The target is a putative quinol monooxygenase from Cyanophyceae: MTVPTMHVVARIVAQAGCEEALRSALLALVEQTRQEPGCIRYDLFQNPADSTEFVTMEEWQDEAAIATHLAGEAVQSALAKCAPLLAKSPEIISYVKISA

The starting design is a 93-residue minibinder: NNLQKIFGIVMLILPVVKAAADGGDEEFREAIRIVDEEIERYKGNPIMAEAYRRLRELAEKIHKDPGVDVDALLKEYRPYLAPAFAELLKQDQ

Predicted structure:
């Protein structure tokens, strides 16, 4: 029996007027994160009906890969750039895929 | 469970830094109060308590000096904050 991969969805909302700055910071994070060991998938989405809303859809080999990512320099740099741009605290939730 | 606690660290760091940088004194005091609750909650875990104490110190530096380079401070503080993520994984067997 194999342990399923971990999926993460993060919802990140910019203050009005900060959309492009947030988009740029998150795209830089995507580029760096995709190179990390244990990162299977890391995609960034923007809500076409609400340009302030961004979502990452992520897949990781295991919890250790996620913890290493969150402790890493790429995330720490993104936190510094993103903190003043956000309307509210991000919502980050992990899932296990239950469909084939 | 452990993963949700790990996410909790990130979800706390961002609003604390934002409140310290952009908030008035009331928002800052509330952010500090929340961090102090985490320090007390983790008083039996030196790694976790130290991470939150350093977050508190970081927030104070940001709030006190509006011109401070937040990115540079976070880089300086990463060695104290990062171990909390690994500490929460140690409950695996």
């Amino acid at each position: 029996m194999t342990v399923p991969t971990m999926h993460v969805v993060a919802r990140i909302v910019a203050q009005a007027g900060c959309e492009e700055a947030l988009r740029s910071a998150l795209l830089a994070l995507v580029e760096q994160t995709r190179q990390e060991p244990g990162c299977i998938r890391y995609d960034l989405f923007q809500n076409p009906a609400d340009s302030t809303e961004f979502v990452t859809m992520e897949e990781w080999q295991d919890e250790a890969a996620i913890a290493t990512h969150l402790a890493g320099e790429a995330v720490q740099s993104a936190l510094a750039k993103c903190a003043p741009l956000l309307a509210k605290s991000p919502e980050i939730i992990s899932y296990v895929k239950i469909s084939a | 469970n452990n993963l949700q606690k790990i996410f909790g660290i990130v979800m706390l760091i961002l609003p604390v830094v934002k409140a310290a940088a952009d908030g008035g004194d009331e928002e800052f005091r509330e952010a500090i109060r929340i961090v102090d609750e985490e320090i007390e909650r983790y008083k039996g875990n030196p790694i976790m308590a130290e991470a939150y104490r350093r977050l508190r110190e970081l927030a104070e530096k940001i709030h006190k000096d509006p011109g401070v380079d937040v990115d540079a401070l976070l880089k300086e503080y990463r060695p104290y904050l990062a171990p909390a993520f690994a500490e929460l994984l140690k409950q695996d067997q």

The site combines a helical stretch of the target, from E63 to P84, with a loop carrying S89 and P90 and strand residues including V8, I92, I93 and S94. Binder helix 1 lays L3, F7, V10, M11 and L14 across this largely nonpolar surface, while helix 4 meets the target's helices through residues such as L74, F85 and L89.

Every structure and outcome here is computed, with nothing measured in a lab. Each mutant is built from and compared with the baseline, the best design so far.

## Mutant 1: L74P/L89K

Scoring L74P/L89K suggests much poorer binding. In the baseline, binder L74 rests on target A80, and binder L89 on target E63, A64 and A67. The mutant cannot be placed reliably. Proline may disrupt helix 4 and lysine may suit the alanines poorly, but the two effects are not separated.

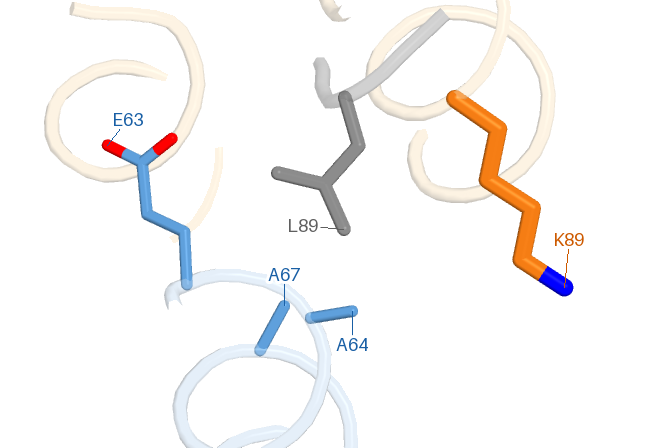
L89K is shown with the old side chain in gray, the new one in orange, and target E63, A64 and A67 in blue. Each close-up shows one of several predicted models, with close polar atoms joined by dashes; a bond that most other predictions lack is treated as absent in the text.

## Mutant 2: I6Y/L89F

For I6Y/L89F, we'd expect weaker binding than the baseline's. Binder Y6 settles against target L70, which isoleucine only grazed, but F89 finds no stable partner. The binder shifts, and its F7 loses target V8, I93 and S94. These losses may outweigh the tyrosine's new contact.

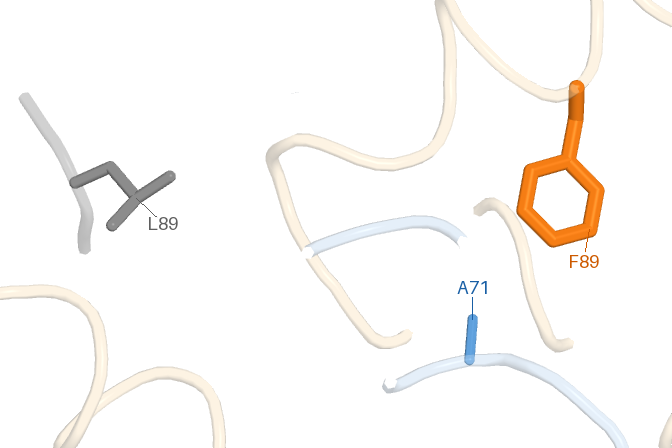
L89F is shown near target A71, with the old binder overlaid on the new pose.

## Mutant 3: L89F

Checked in silico, L89F alone looks like a downgrade. The ring keeps target E63 and A67 but loses A64, and binder M11 gives up its backbone hydrogen bond to target S89. Phenylalanine probably fits this patch less well than leucine, although both are hydrophobic.

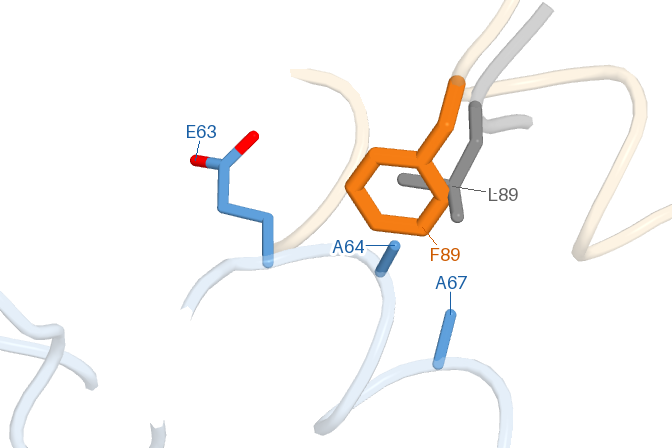
L89F is shown with target E63, A64 and A67.

## Mutant 4: Q4Y

With Q4Y, the complex is predicted to weaken sharply. Binder Q4 only brushes target I92, I93 and S94, yet the mutant has no dependable pose. Such light contacts do not explain the loss, though there may be too little room for a ring beside the strand.

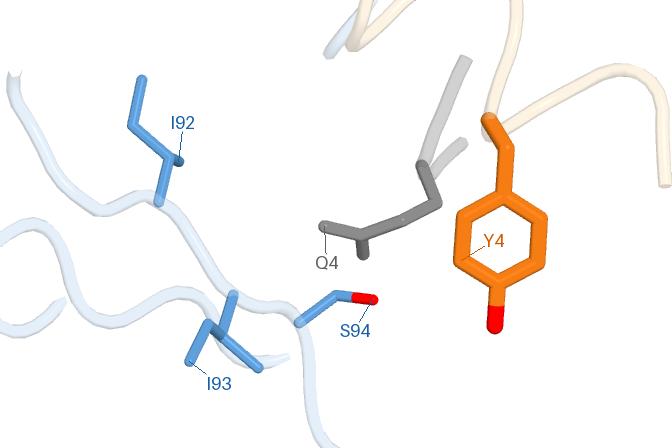
Q4Y is overlaid on the earlier pose, beside target I92, I93 and S94.

## Mutant 5: L89K

Scoring L89K alone suggests poorer binding. Lysine hardly reaches target E63 and A64, and the contact with A67 disappears. The binder moves, forming hydrogen bonds from its N1 and Q4 to the target backbone while its F7 leaves target V8, I93 and S94. A positive charge near a glutamate apparently cannot replace leucine's packing.

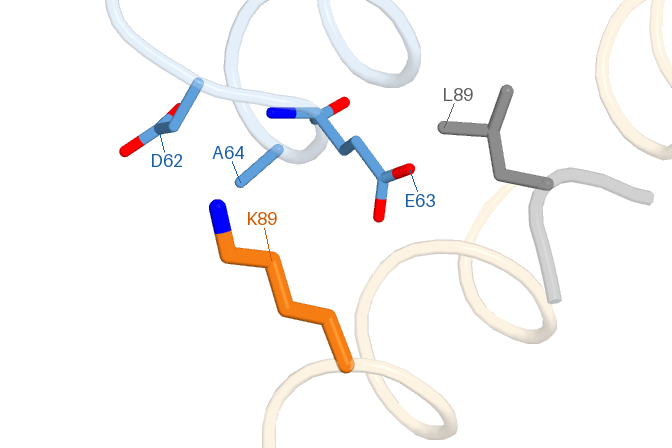
L89K is shown with target D62, E63 and A64, with the old binder overlaid on the new pose.

## Mutant 6: F7Y/K18F

For F7Y/K18F, we'd expect far weaker binding than the baseline's. Binder F7 normally sits among target V8, I66, L70 and I92 to S94, and binder K18 lies against target A83. The mutant yields no trustworthy pose, so either change, or their combination, could be responsible.

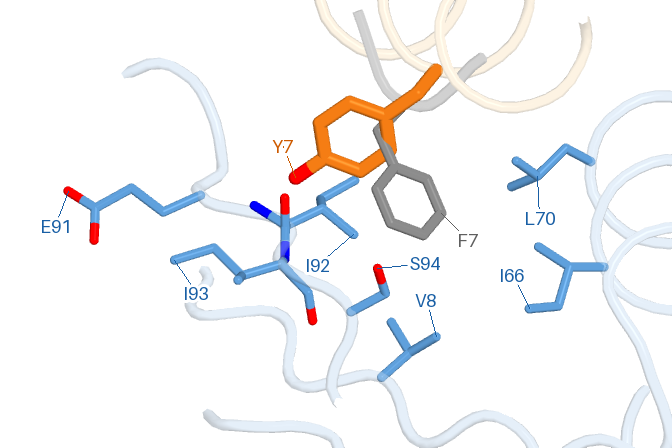
F7Y is overlaid on the earlier pose, among target V8, I66, L70 and E91 to S94.

## Mutant 7: L14V

In silico, L14V looks like an upgrade. Valine keeps leucine's contacts with target A83, L86 and P90 but lets go of L79, while binder K18 gains a hydrogen bond to the backbone of target L86. The smaller side chain may let helix 1 settle better against the loop. L14V joins the baseline.

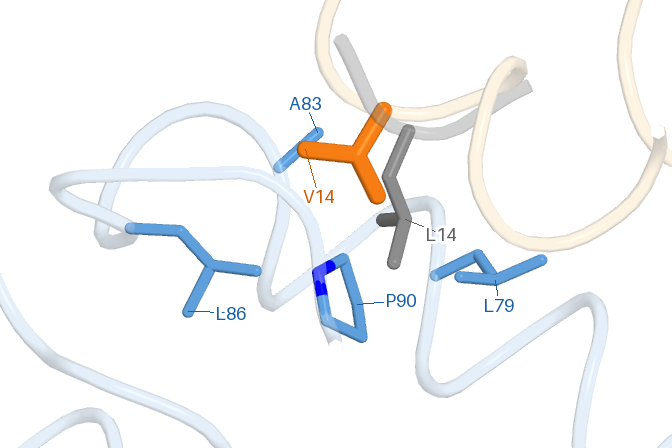
L14V is shown with target L79, A83, L86 and P90.

## Mutant 8: F7T/L89R

Owing to F7T/L89R, the modelled complex weakens greatly, and no reliable pose emerges. Threonine is probably too small to bridge the target's helix and strand as binder F7 does, while arginine replaces a leucine packed against target E63 and A64. Either could be costly.

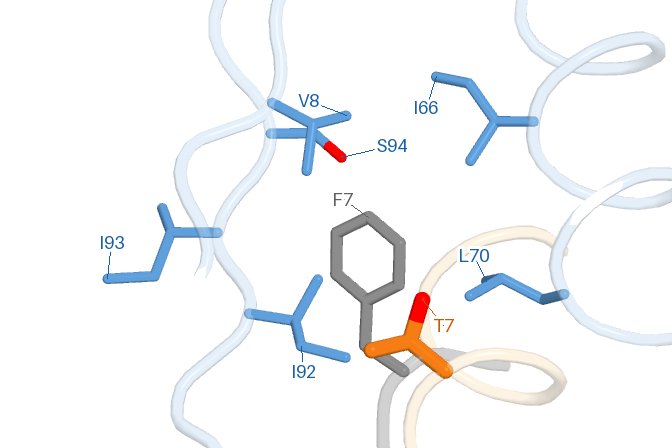
F7T is shown with target V8, I66, L70 and I92 to S94.

## Mutant 9: I13E/P83E

Scoring I13E/P83E suggests better binding. Binder position 13 trades packing against target L79 for a hydrogen bond to target Q76, whose amide suits a carboxylate, and binder V14 picks up the L79 contact. Binder position 83 has no lasting target contact before or after. The new bond is a plausible but unisolated cause, and both changes carry forward.

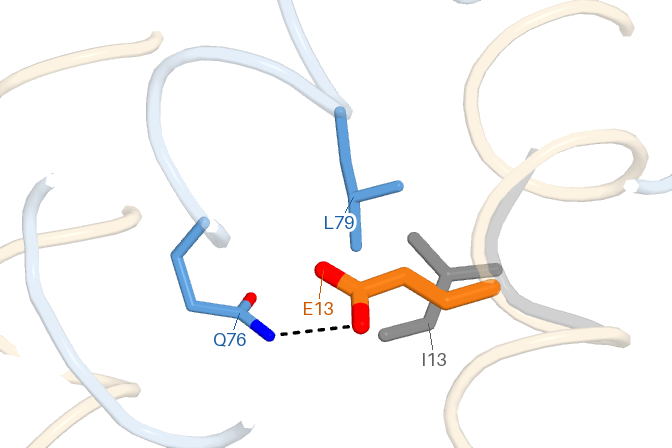
I13E is shown with target Q76 and L79.

## Mutant 10: V10L/A82G

For V10L/A82G, we'd expect weaker binding than the baseline's. Binder L10 keeps target L70 and adds L79, while binder position 82 stays marginal. The pose shifts, taking binder L3 and F7 off target I66. Extra bulk may displace helix 1, or glycine may loosen helix 4.

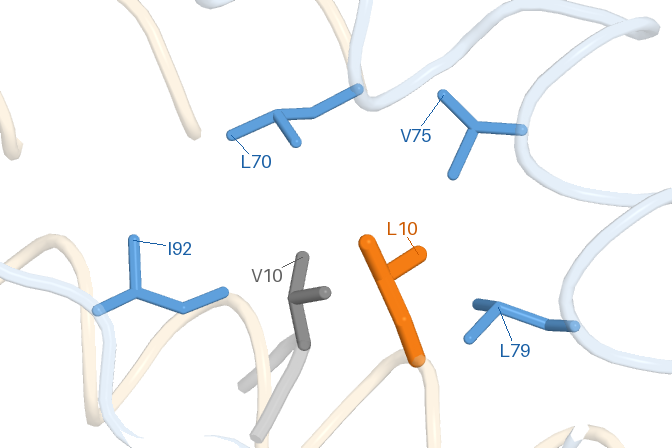
V10L is shown with target L70, V75, L79 and I92.

## Mutant 11: L74S/F85M

Checked in silico, L74S/F85M looks like a major downgrade. Serine loses leucine's light touch on target Q76, S77 and A80, and methionine keeps target A67 and L70 but misses A71. The binder again slides off target I66. Thinning helix 4's hydrophobic face at two points plausibly makes it a poorer support.

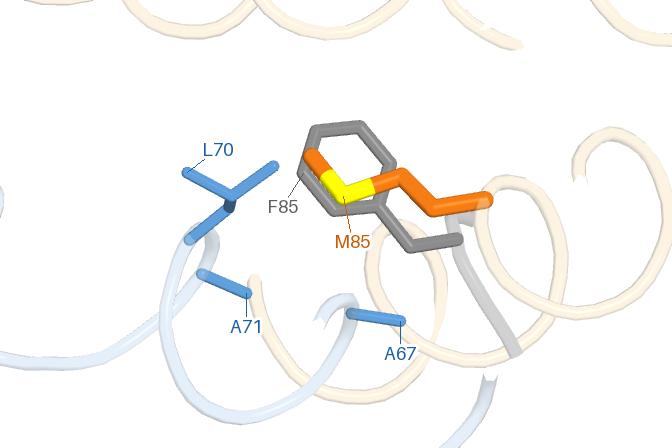
F85M is shown with target A67, L70 and A71.

## Mutant 12: E13R/K18L

With E13R/K18L, the complex is predicted to hold about as well as before. Binder R13 lies against target Q76 and hydrogen-bonds instead to the backbone of target L70 and A71. Binder L18 loses lysine's contacts with target A83, P84 and L86. Gains and losses may cancel in the shifted pose, and the baseline stays.

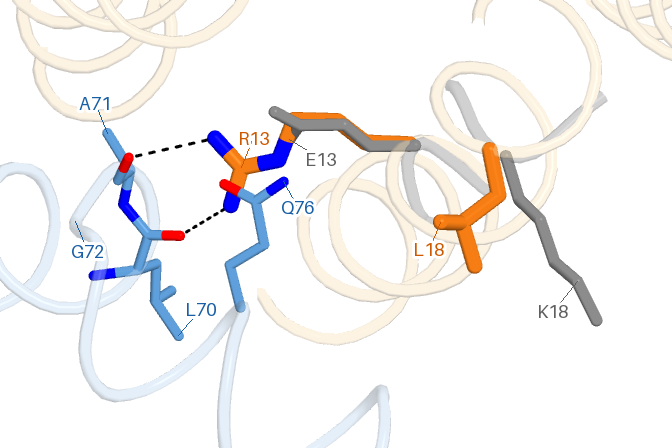
E13R/K18L is shown with target L70, A71, G72 and Q76, with the old binder overlaid on the new pose.

## Mutant 13: F7Y/I9V

Scoring F7Y/I9V suggests better binding. Tyrosine keeps phenylalanine's contacts with target I66, L70 and I92 to S94, while binder position 9 remains off the interface. Binder V17 gains target A80 and A83, and binder M11 loses target E91 and I92. Both changes are kept, though neither can be credited alone. Tyrosine evidently can fit, so mutant 6 may reflect K18F or its different baseline.

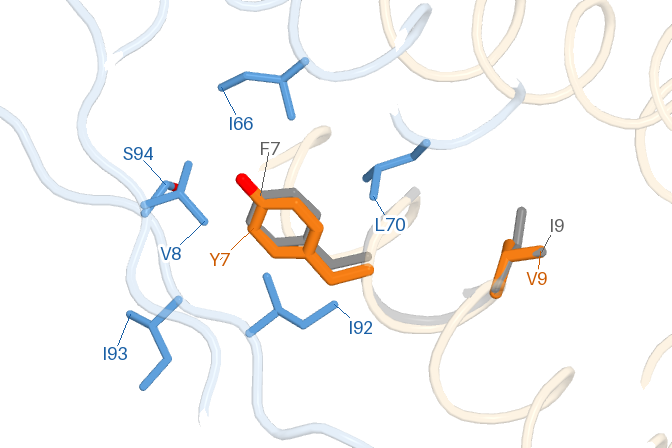
F7Y/I9V is shown with target V8, I66, L70 and I92 to S94.

## Mutant 14: M11F/E13R

For M11F/E13R, we'd expect far weaker binding than the baseline's. Binder F11 keeps target P90 and reaches L79 and L86, but the backbone hydrogen bond to target S89 is gone. Binder R13 still bonds to target Q76, while the shifted binder leaves target I66. Since E13R was tolerated alongside K18L, phenylalanine is the likelier cause.

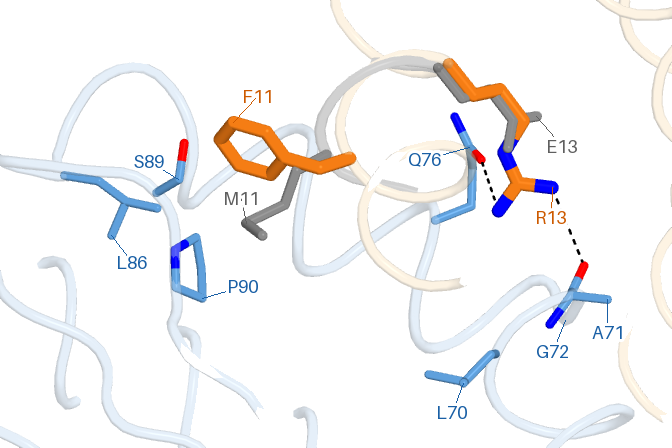
M11F/E13R is shown with target residues including Q76, L86, S89 and P90, with the old binder overlaid on the new pose.

## Mutant 15: V10G/L81N

In silico, V10G/L81N looks like a severe downgrade. In the baseline, binder V10 covers target L70 and binder L81 meets target A71 and Q76, whereas the mutant has no convincing placement. Both helices lose a nonpolar side chain for a poor helix former, which could harm packing and folding alike.

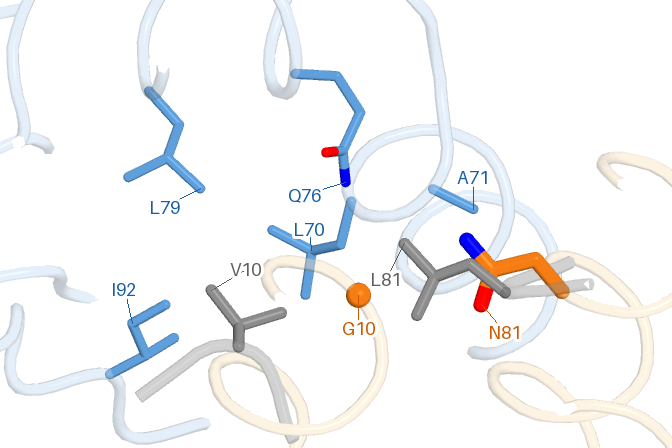
V10G/L81N is shown with target L70, A71, Q76, L79 and I92.

## Mutant 16: P15D/Y52F

Owing to P15D/Y52F, the modelled complex strengthens. Binder D15 only skims target S89, as proline did, and position 52 in binder helix 3 stays off the interface, so direct contacts do not explain the gain. Removing proline may relax helix 1, or F52 may adjust the fold. Elsewhere, binder V70 and L74 gain target A80 as binder V17 releases it. Both changes enter the baseline.

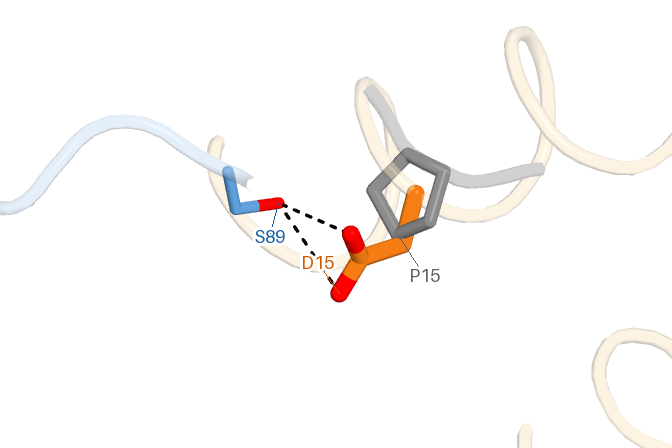
P15D is shown with target S89.

## Mutant 17: I6L/M11F

Scoring I6L/M11F suggests poorer binding. Binder L6 firms up a faint contact with target A67, and binder F11 adds target I92 but again loses the backbone bond to target S89. Binder Y7 also leaves target I66, and binder L89 leaves target A64. This adds to the suspicion against M11F without isolating it.

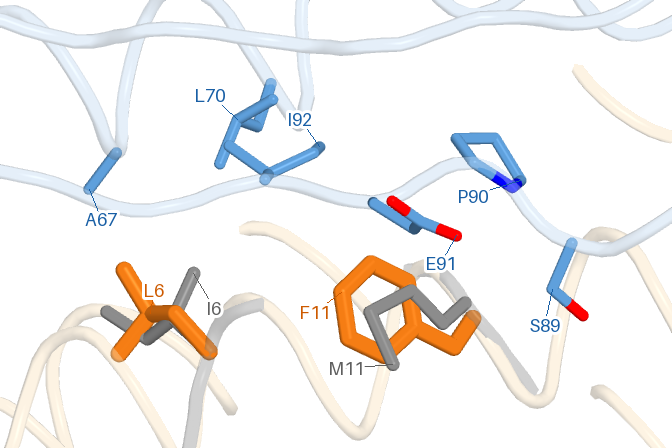
I6L/M11F is shown with target A67, L70 and S89 to I92.

## The resulting design

The best design is mutant 16, which carries F7Y/I9V/I13E/L14V/P15D/Y52F/P83E and is predicted to bind far better than the start.

Its sequence is: NNLQKIYGVVMLEVDVVKAAADGGDEEFREAIRIVDEEIERYKGNPIMAEAFRRLRELAEKIHKDPGVDVDALLKEYRPYLAEAFAELLKQDQ

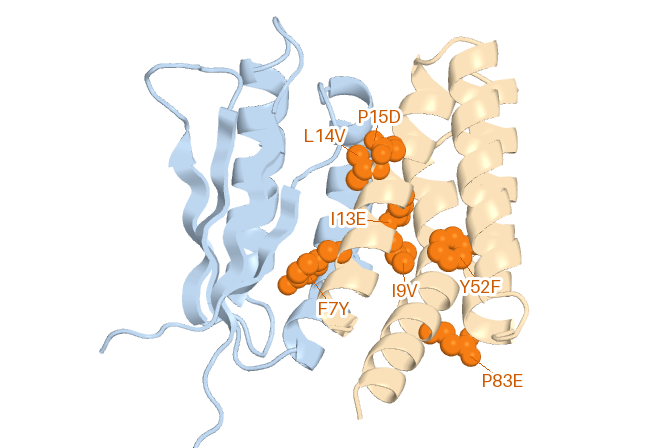
The final complex shows the target in pale blue and the binder in pale orange, with side chains that differ from the start as orange spheres.

On binder helix 1, the predictions favor an aromatic residue at position 7, bridging target I66 and L70 to the strand; in the final model, Y7 also hydrogen-bonds to target S94. Around it they favor L3, compact valines at 10 and 14, and methionine at 11, with its backbone bond to target S89. Binder position 13 suits a polar partner for target Q76.

On binder helix 4, they favor hydrophobic L74, L81, F85 and L89 against the target's alanine-rich helices, with binder D71 and R78 hydrogen-bonding to target S77 and the A71 backbone, respectively.

The clearest changes to avoid are Q4Y, L89F and L89K, each predicted to weaken binding alone. Paired changes also caution against phenylalanine at binder position 11, and against replacing interface hydrophobes with proline, glycine or small polar residues.